A nanobody against a DUF6922 domain

The nanobody covered a patch of short helices and connecting loops on a DUF6922 domain-containing protein from Candidatus Beckwithbacteria, a surface mixing aromatic and charged side chains. All structures and outcomes here were computed, and none was checked by experiment.

Target sequence: MIPKHLPKKFYKFFWDTPLEQLNLDTHRRYVAERLLENGNVESVVWLKKTFGKDFIIGIVKTSRSISRKTANFFHNIYNIPKEEILCFQEDFRQKHRQIWID

Starting nanobody: QVQLQESGGGLVQAGGSLRLSCAASGNGVSKYAFGWYRQAPGKERELVAGISSTGITNYADSVKGRFTISRDNAKNTVYLQMNSLKPEDTAVYYCAVHVPRPGYIGRYDLYWGQGTQVTVSS

The two are predicted to dock like this:
Amino acid sequence: MIPKHLPKKFYKFFWDTPLEQLNLDTHRRYVAERLLENGNVESVVWLKKTFGKDFIIGIVKTSRSISRKTANFFHNIYNIPKEEILCFQEDFRQKHRQIWID
Amino acid sequence: QVQLQESGGGLVQAGGSLRLSCAASGNGVSKYAFGWYRQAPGKERELVAGISSTGITNYADSVKGRFTISRDNAKNTVYLQMNSLKPEDTAVYYCAVHVPRPGYIGRYDLYWGQGTQVTVSS
Repeated sequence: MIPKHLPKKFYKFFWDTPLEQLNLDTHRRYVAERLLENGNVESVVWLKKTFGKDFIIGIVKTSRSISRKTANFFHNIYNIPKEEILCFQEDFRQKHRQIWID
Repeated sequence: QVQLQESGGGLVQAGGSLRLSCAASGNGVSKYAFGWYRQAPGKERELVAGISSTGITNYADSVKGRFTISRDNAKNTVYLQMNSLKPEDTAVYYCAVHVPRPGYIGRYDLYWGQGTQVTVSS
């Protein structure tokens, strides 16, 4: 069952988000990406309880917003094959690519 | 359109304190989140501290307990109180305002100030 509101103890991880516009069902991918990247153990436990382990694994596999460090951490915890994780295969941070500013 | 001007940087000895200010102008700036970022030579710009429109704060681990972000909406100013400064805090410090894009959660435009140099000597 998806709660109506984000627990207040996790608000700090969303300091830049207009929380009044946040819908945990519609924006579940955004919430998961933020907490996997910037959250704490308690917030990851909450994600698993709220959305399930398979949802977290799916986010880790497909997210373009989490770091390689975060992806590697969950690869080890959930035994996700590295070949199934997008950010290891495509290097979207492209170390040598010019970054457009504006 | 939001414009930002940082001030308060300078040279300080290790263990010292500085208070940075970020003066914001533009319509409705009190409703936006602000962040203080820093960039040392040869390194990427990193978030140091953030503050929501309602005062919710977040800090990088490297500054937690030493730095305090605050805001005064009457003056449209955001502050960074930096205590117990260390040589590794040496960087250009930038204020940024996070302007959300209507209809998109987690997407925003960043508007940057010019930066203020902080140098911490041993």

Numbering runs sequentially along each chain, without an antibody scheme. At the start, binder residues from all three CDR loops and the framework surrounded target Trp15, while the binder's CDR3 also reached target Asp16 and Tyr30. Each variant was built on and compared with the best design so far, called the reference.

The first variant had tryptophan in place of Thr57 and leucine in place of Gly106, residues that grazed target Lys12 and Tyr30, respectively. The prediction was essentially unchanged, and the reference stayed. Leu106 packed against target His27 and Tyr30, but binder Ile105 lost target Thr17 and Tyr30, so contacts may simply have been traded.

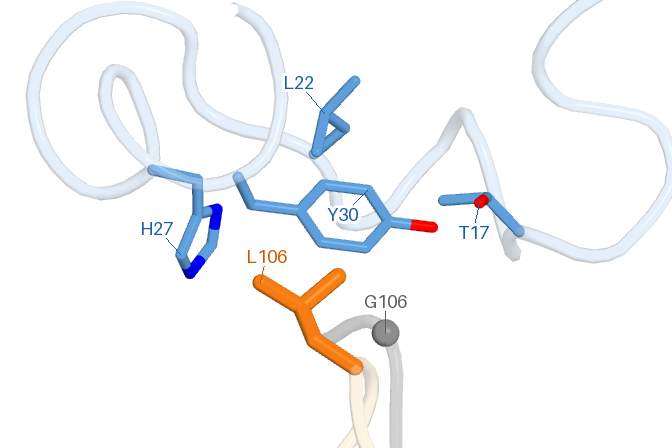
Leucine in place of Gly106 near target His27 and Tyr30, with the old side chain gray, the new one orange and target residues blue. Here and below, any dashes link polar atoms that lie close in one sampled model; the description keeps to bonds found in a majority of the models.

Next came serine in place of Ala33, which lay against target Trp15 and Asp16, and proline in place of Gly106, at the edge of target Tyr30. The pair gave a predicted loss. Ser33 hydrogen-bonded to the Trp15 backbone and Pro106 met Tyr30, but binder Ile105 left target Thr17. Proline may have constrained CDR3 unfavorably.

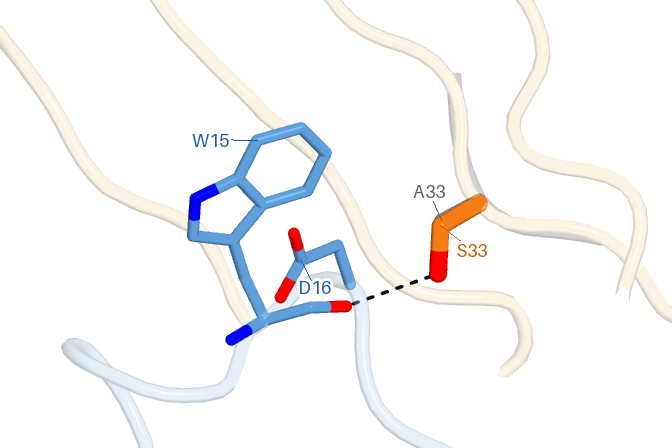
Serine in place of Ala33, beside target Trp15 and Asp16.

Tryptophan in place of Ile56, which touched target Tyr11 and Trp15, was combined with isoleucine in place of His98, which touched target Trp15 and Asp16. The prediction held level, so neither was kept. The pose shifted: Trp56 retained only Tyr11, and binder Tyr108 lost its hydrogen bond to Asp16. New contacts with target Ile99 and Trp100 may have compensated.

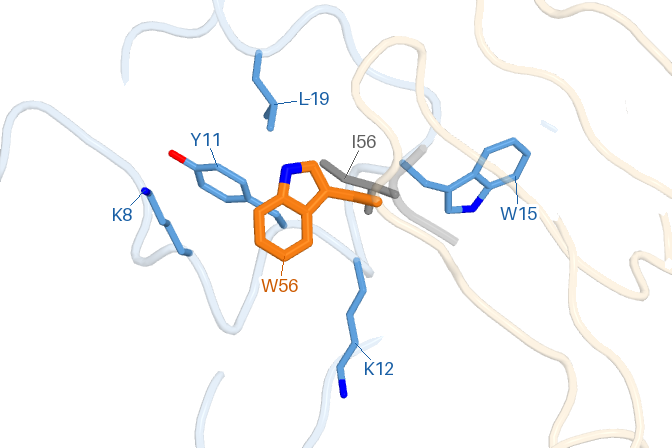
Tryptophan in place of Ile56, near target Tyr11, Lys12 and Trp15.

Another variant put alanine in place of Thr57, which brushed target Lys12, and aspartate in place of Asn58, which rested on target Trp15. A predicted gain made this the reference. Ala57 still only brushed Lys12, while Asp58 packed against it. A negative charge plausibly suits that lysine, although no salt bridge appeared and neither mutation was tested alone.

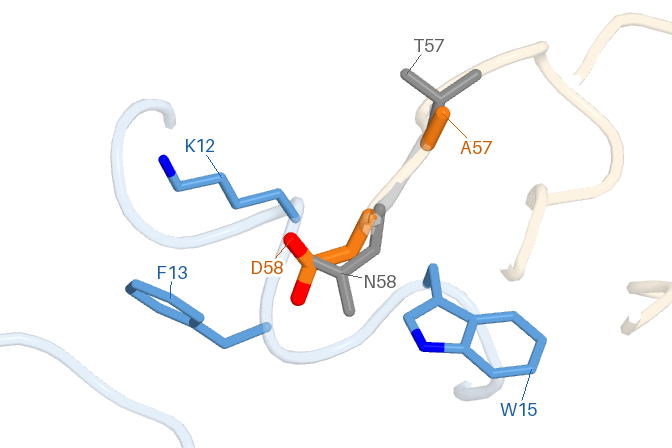
Alanine in place of Thr57 and aspartate in place of Asn58, near target Lys12, Phe13 and Trp15.

Tryptophan in place of Ile56, now against target Tyr11 and Lys12, was then paired with glutamate in place of Tyr104, which had no stable target contact. The result was a predicted gain, and both were carried forward. Trp56 packed on Tyr11, while Glu104 made no lasting contact. Aromatic packing may have helped, but so might glutamate's charge.

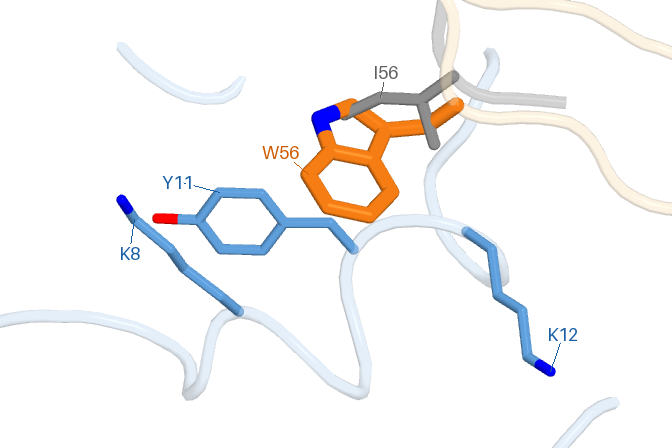
Tryptophan in place of Ile56, near target Lys8, Tyr11 and Lys12.

Aspartate in place of Gly35 changed a CDR1 residue that scarcely reached target Trp15. A large predicted loss followed, with no reliable binding pose. This position normally faces into the nanobody's framework surface, where a charged side chain could crowd the approach of Trp15.

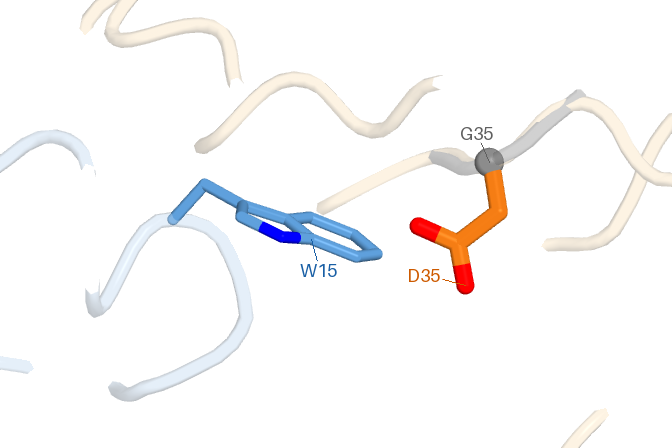
Aspartate in place of Gly35 near target Trp15, overlaid on the earlier design's pose.

Valine in place of Asp58 altered the contact with target Lys12, and arginine in place of Tyr108 replaced a residue that packed against and hydrogen-bonded to target Asp16. Together they produced a predicted loss. Val58 touched Lys12 and Trp15. Arg108 formed a salt bridge with Asp16 and a hydrogen bond to target Tyr30, but approached target Arg34. That repulsion, or the missing charge at 58, may have outweighed the new bonds.

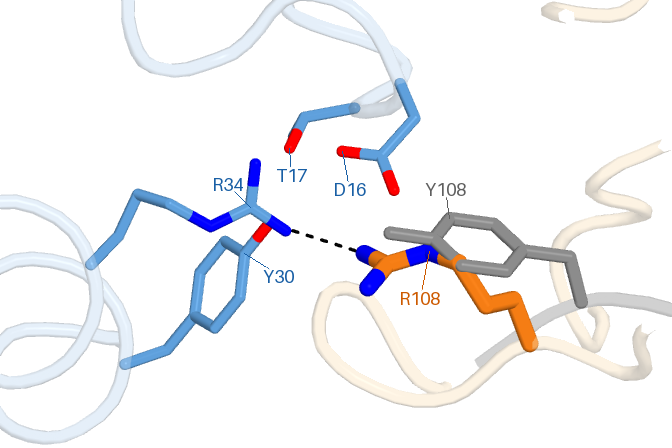
Arginine in place of Tyr108, among target Asp16, Tyr30 and Arg34.

The next variant carried aspartate in place of Gly50, which skimmed target Trp15, and tyrosine in place of Trp56, the partner of target Tyr11. The predicted loss was large, and no pose could be trusted. Burying a charge beside Trp15 seems the likelier cause, since tyrosine preserved an aromatic ring.

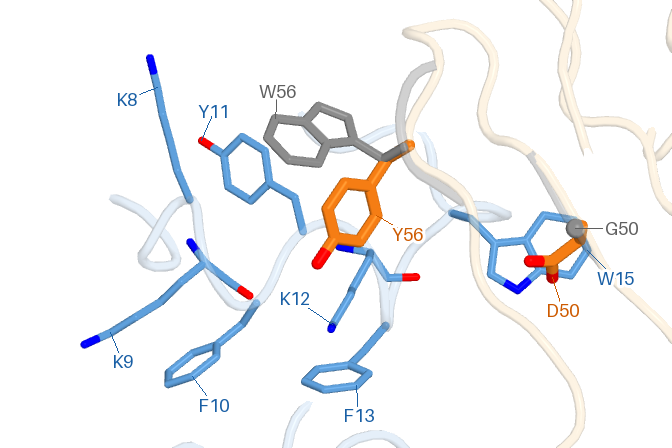
Aspartate in place of Gly50 and tyrosine in place of Trp56 near target Tyr11 and Trp15, overlaid on the earlier design's pose.

Isoleucine in place of Trp56 and asparagine in place of Asp58 restored the starting residues opposite target Tyr11 and Lys12. This brought a predicted loss. Ile56 touched both, and Asn58 touched Lys12 and Trp15. Broader contact evidently did not replace the large ring, the negative charge, or both.

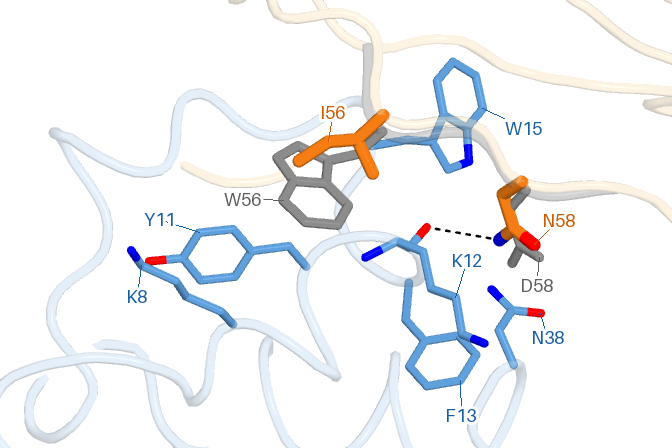
Isoleucine in place of Trp56 and asparagine in place of Asp58, near target Tyr11, Lys12 and Trp15.

Tryptophan in place of Ala57, which only grazed target Lys12, was tested alone. It caused a large predicted loss and left the pose uncertain. The contacts did not explain this. Trp57 had been tolerated in the first variant, so its effect probably depended on other residues, perhaps the binder's neighboring Trp56 and Asp58.

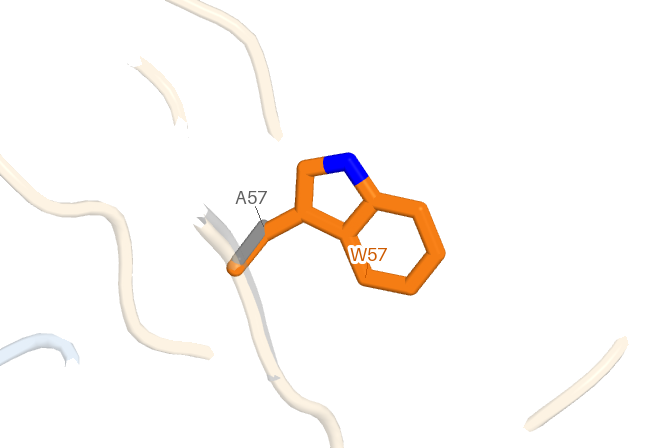
Tryptophan in place of Ala57, with no target residue close enough to be drawn.

Serine in place of Gly50, at the fringe of target Trp15, came with glutamate in place of Asp58, which lay on target Lys12. The outcome was a large predicted loss, without a dependable pose. Either a hydroxyl beside Trp15 or a longer acid could have disturbed the fit.

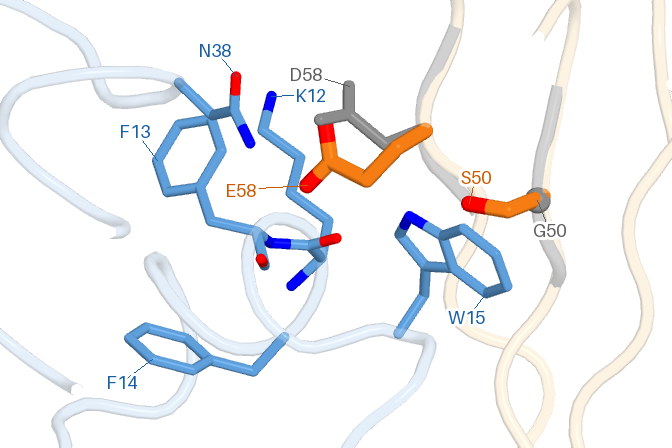
Serine in place of Gly50 and glutamate in place of Asp58 near target Lys12 and Trp15, overlaid on the earlier design's pose.

Glutamate in place of Asp58, opposite target Lys12, was also tried with phenylalanine in place of Ile105, which nestled among target Thr17, Pro18, Gln21, Leu22, His27 and Tyr30. A large loss was predicted. Phe105 kept those partners and Glu58 added Trp15, but the pose moved. Despite new polar bonds, binder Ser52, Trp56 and Pro100 lost target Trp15, Tyr11 and Pro18, respectively. The larger side chains may have levered the binder out of position.

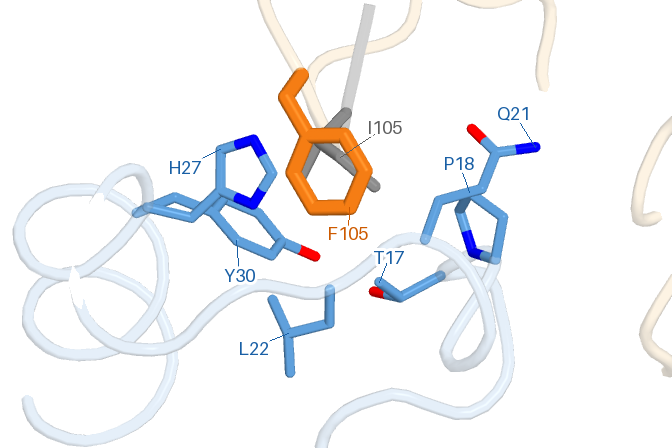
Phenylalanine in place of Ile105, among target Thr17, Pro18, Gln21, Leu22, His27 and Tyr30.

Asparagine in place of Gly35 and isoleucine in place of Gly106 changed residues in glancing contact with target Trp15 and Tyr30, respectively. They led to a large predicted loss and no credible pose. Given the earlier aspartate result, crowding at 35 was a plausible cause, though Ile106 could have contributed.

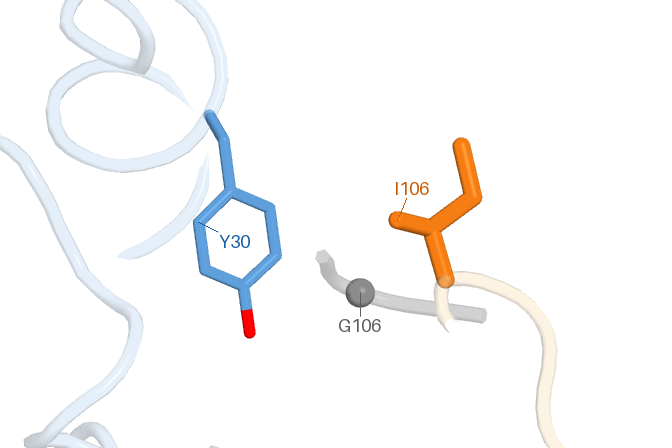
Isoleucine in place of Gly106 near target Tyr30, overlaid on the earlier design's pose.

Arginine in place of Gly50, just within reach of target Trp15, accompanied arginine in place of Tyr108, the partner of target Asp16. This variant showed a predicted loss. Arg50 packed on Trp15, so a large residue could fit, but binder Leu47 lost Trp15 and binder Trp56 left target Tyr11 for Lys12 and Trp15. Arg108 again bonded to target Asp16 and Tyr30 while nearing Arg34. Rearranged packing or repulsion could have been responsible.

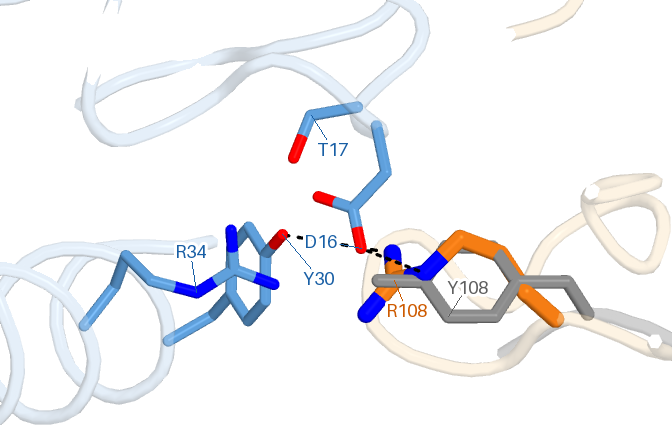
Arginine in place of Tyr108, beside target Asp16, Tyr30 and Arg34.

Leucine in place of Ala57 revisited the light contact with target Lys12. Here the predicted loss was large, and the pose was unresolved. As with tryptophan, this version of CDR2 appeared intolerant of bulk at 57, for reasons the contacts did not reveal.

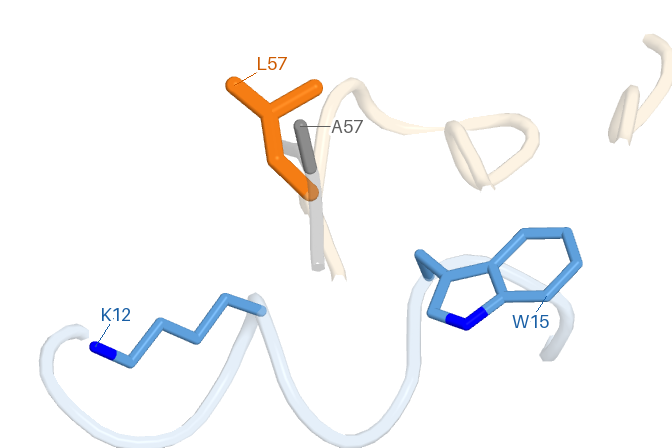
Leucine in place of Ala57 near target Lys12 and Trp15, overlaid on the earlier design's pose.

Asparagine in place of Tyr108 changed the residue that lay against and hydrogen-bonded to target Asp16. This single mutation yielded a predicted gain and entered the reference. Asn108 hydrogen-bonded to the Asp16 backbone. A short, neutral amide probably suited a spot flanked by the opposite charges of target Asp16 and Arg34.

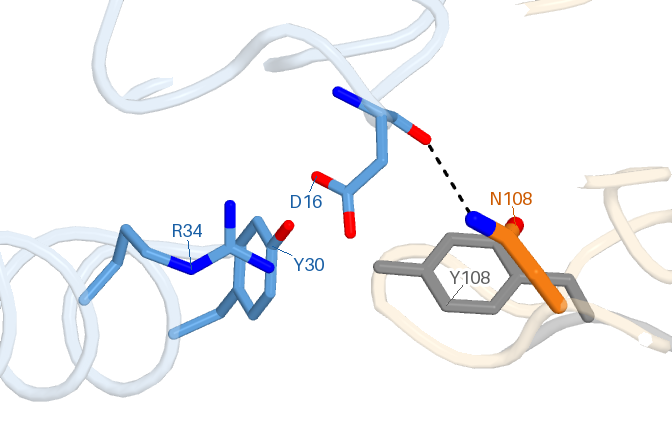
Asparagine in place of Tyr108, near target Asp16, Tyr30 and Arg34.

That variant was the best overall, a large predicted gain over the start with a confidently modelled interface. It carried Trp56, Ala57, Asp58, Glu104 and Asn108.

Final nanobody: QVQLQESGGGLVQAGGSLRLSCAASGNGVSKYAFGWYRQAPGKERELVAGISSTGWADYADSVKGRFTISRDNAKNTVYLQMNSLKPEDTAVYYCAVHVPRPGEIGRNDLYWGQGTQVTVSS

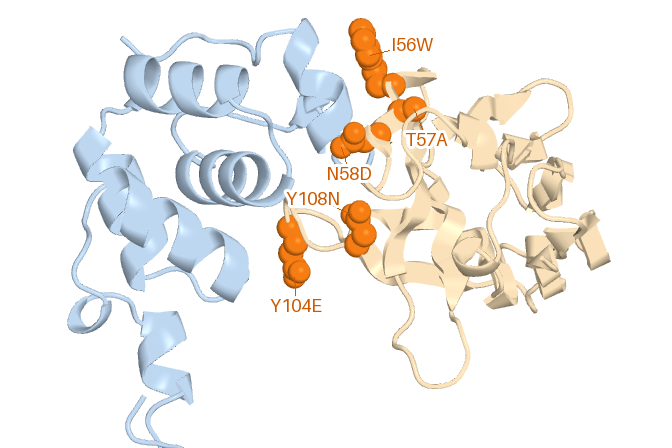
The final complex, with the target pale blue, the binder pale orange and side chains that differ from the start as orange spheres.

The predictions favored a binder that enclosed target Trp15 with Ala33, Leu47, Ser52 and His98, keeping glycine at 35 and 50. In CDR2, they favored a combination of a large aromatic at 56 against target Tyr11, a small residue at 57, and a short acid at 58 beside target Lys12 and Phe13. In CDR3, they favored keeping Pro100 on target Pro18 and the branched Ile105 between target Thr17 and Tyr30, with a small neutral hydrogen-bonding residue at 108 for the target's Asp16 backbone. Glu104 had no demonstrated role of its own.

The clearest things to avoid were aspartate at 35 and bulk at 57 in the final CDR2. Substitutions at 50, glutamate at 58, phenylalanine at 105 and arginine at 108 also accompanied predicted losses, though only in paired mutations.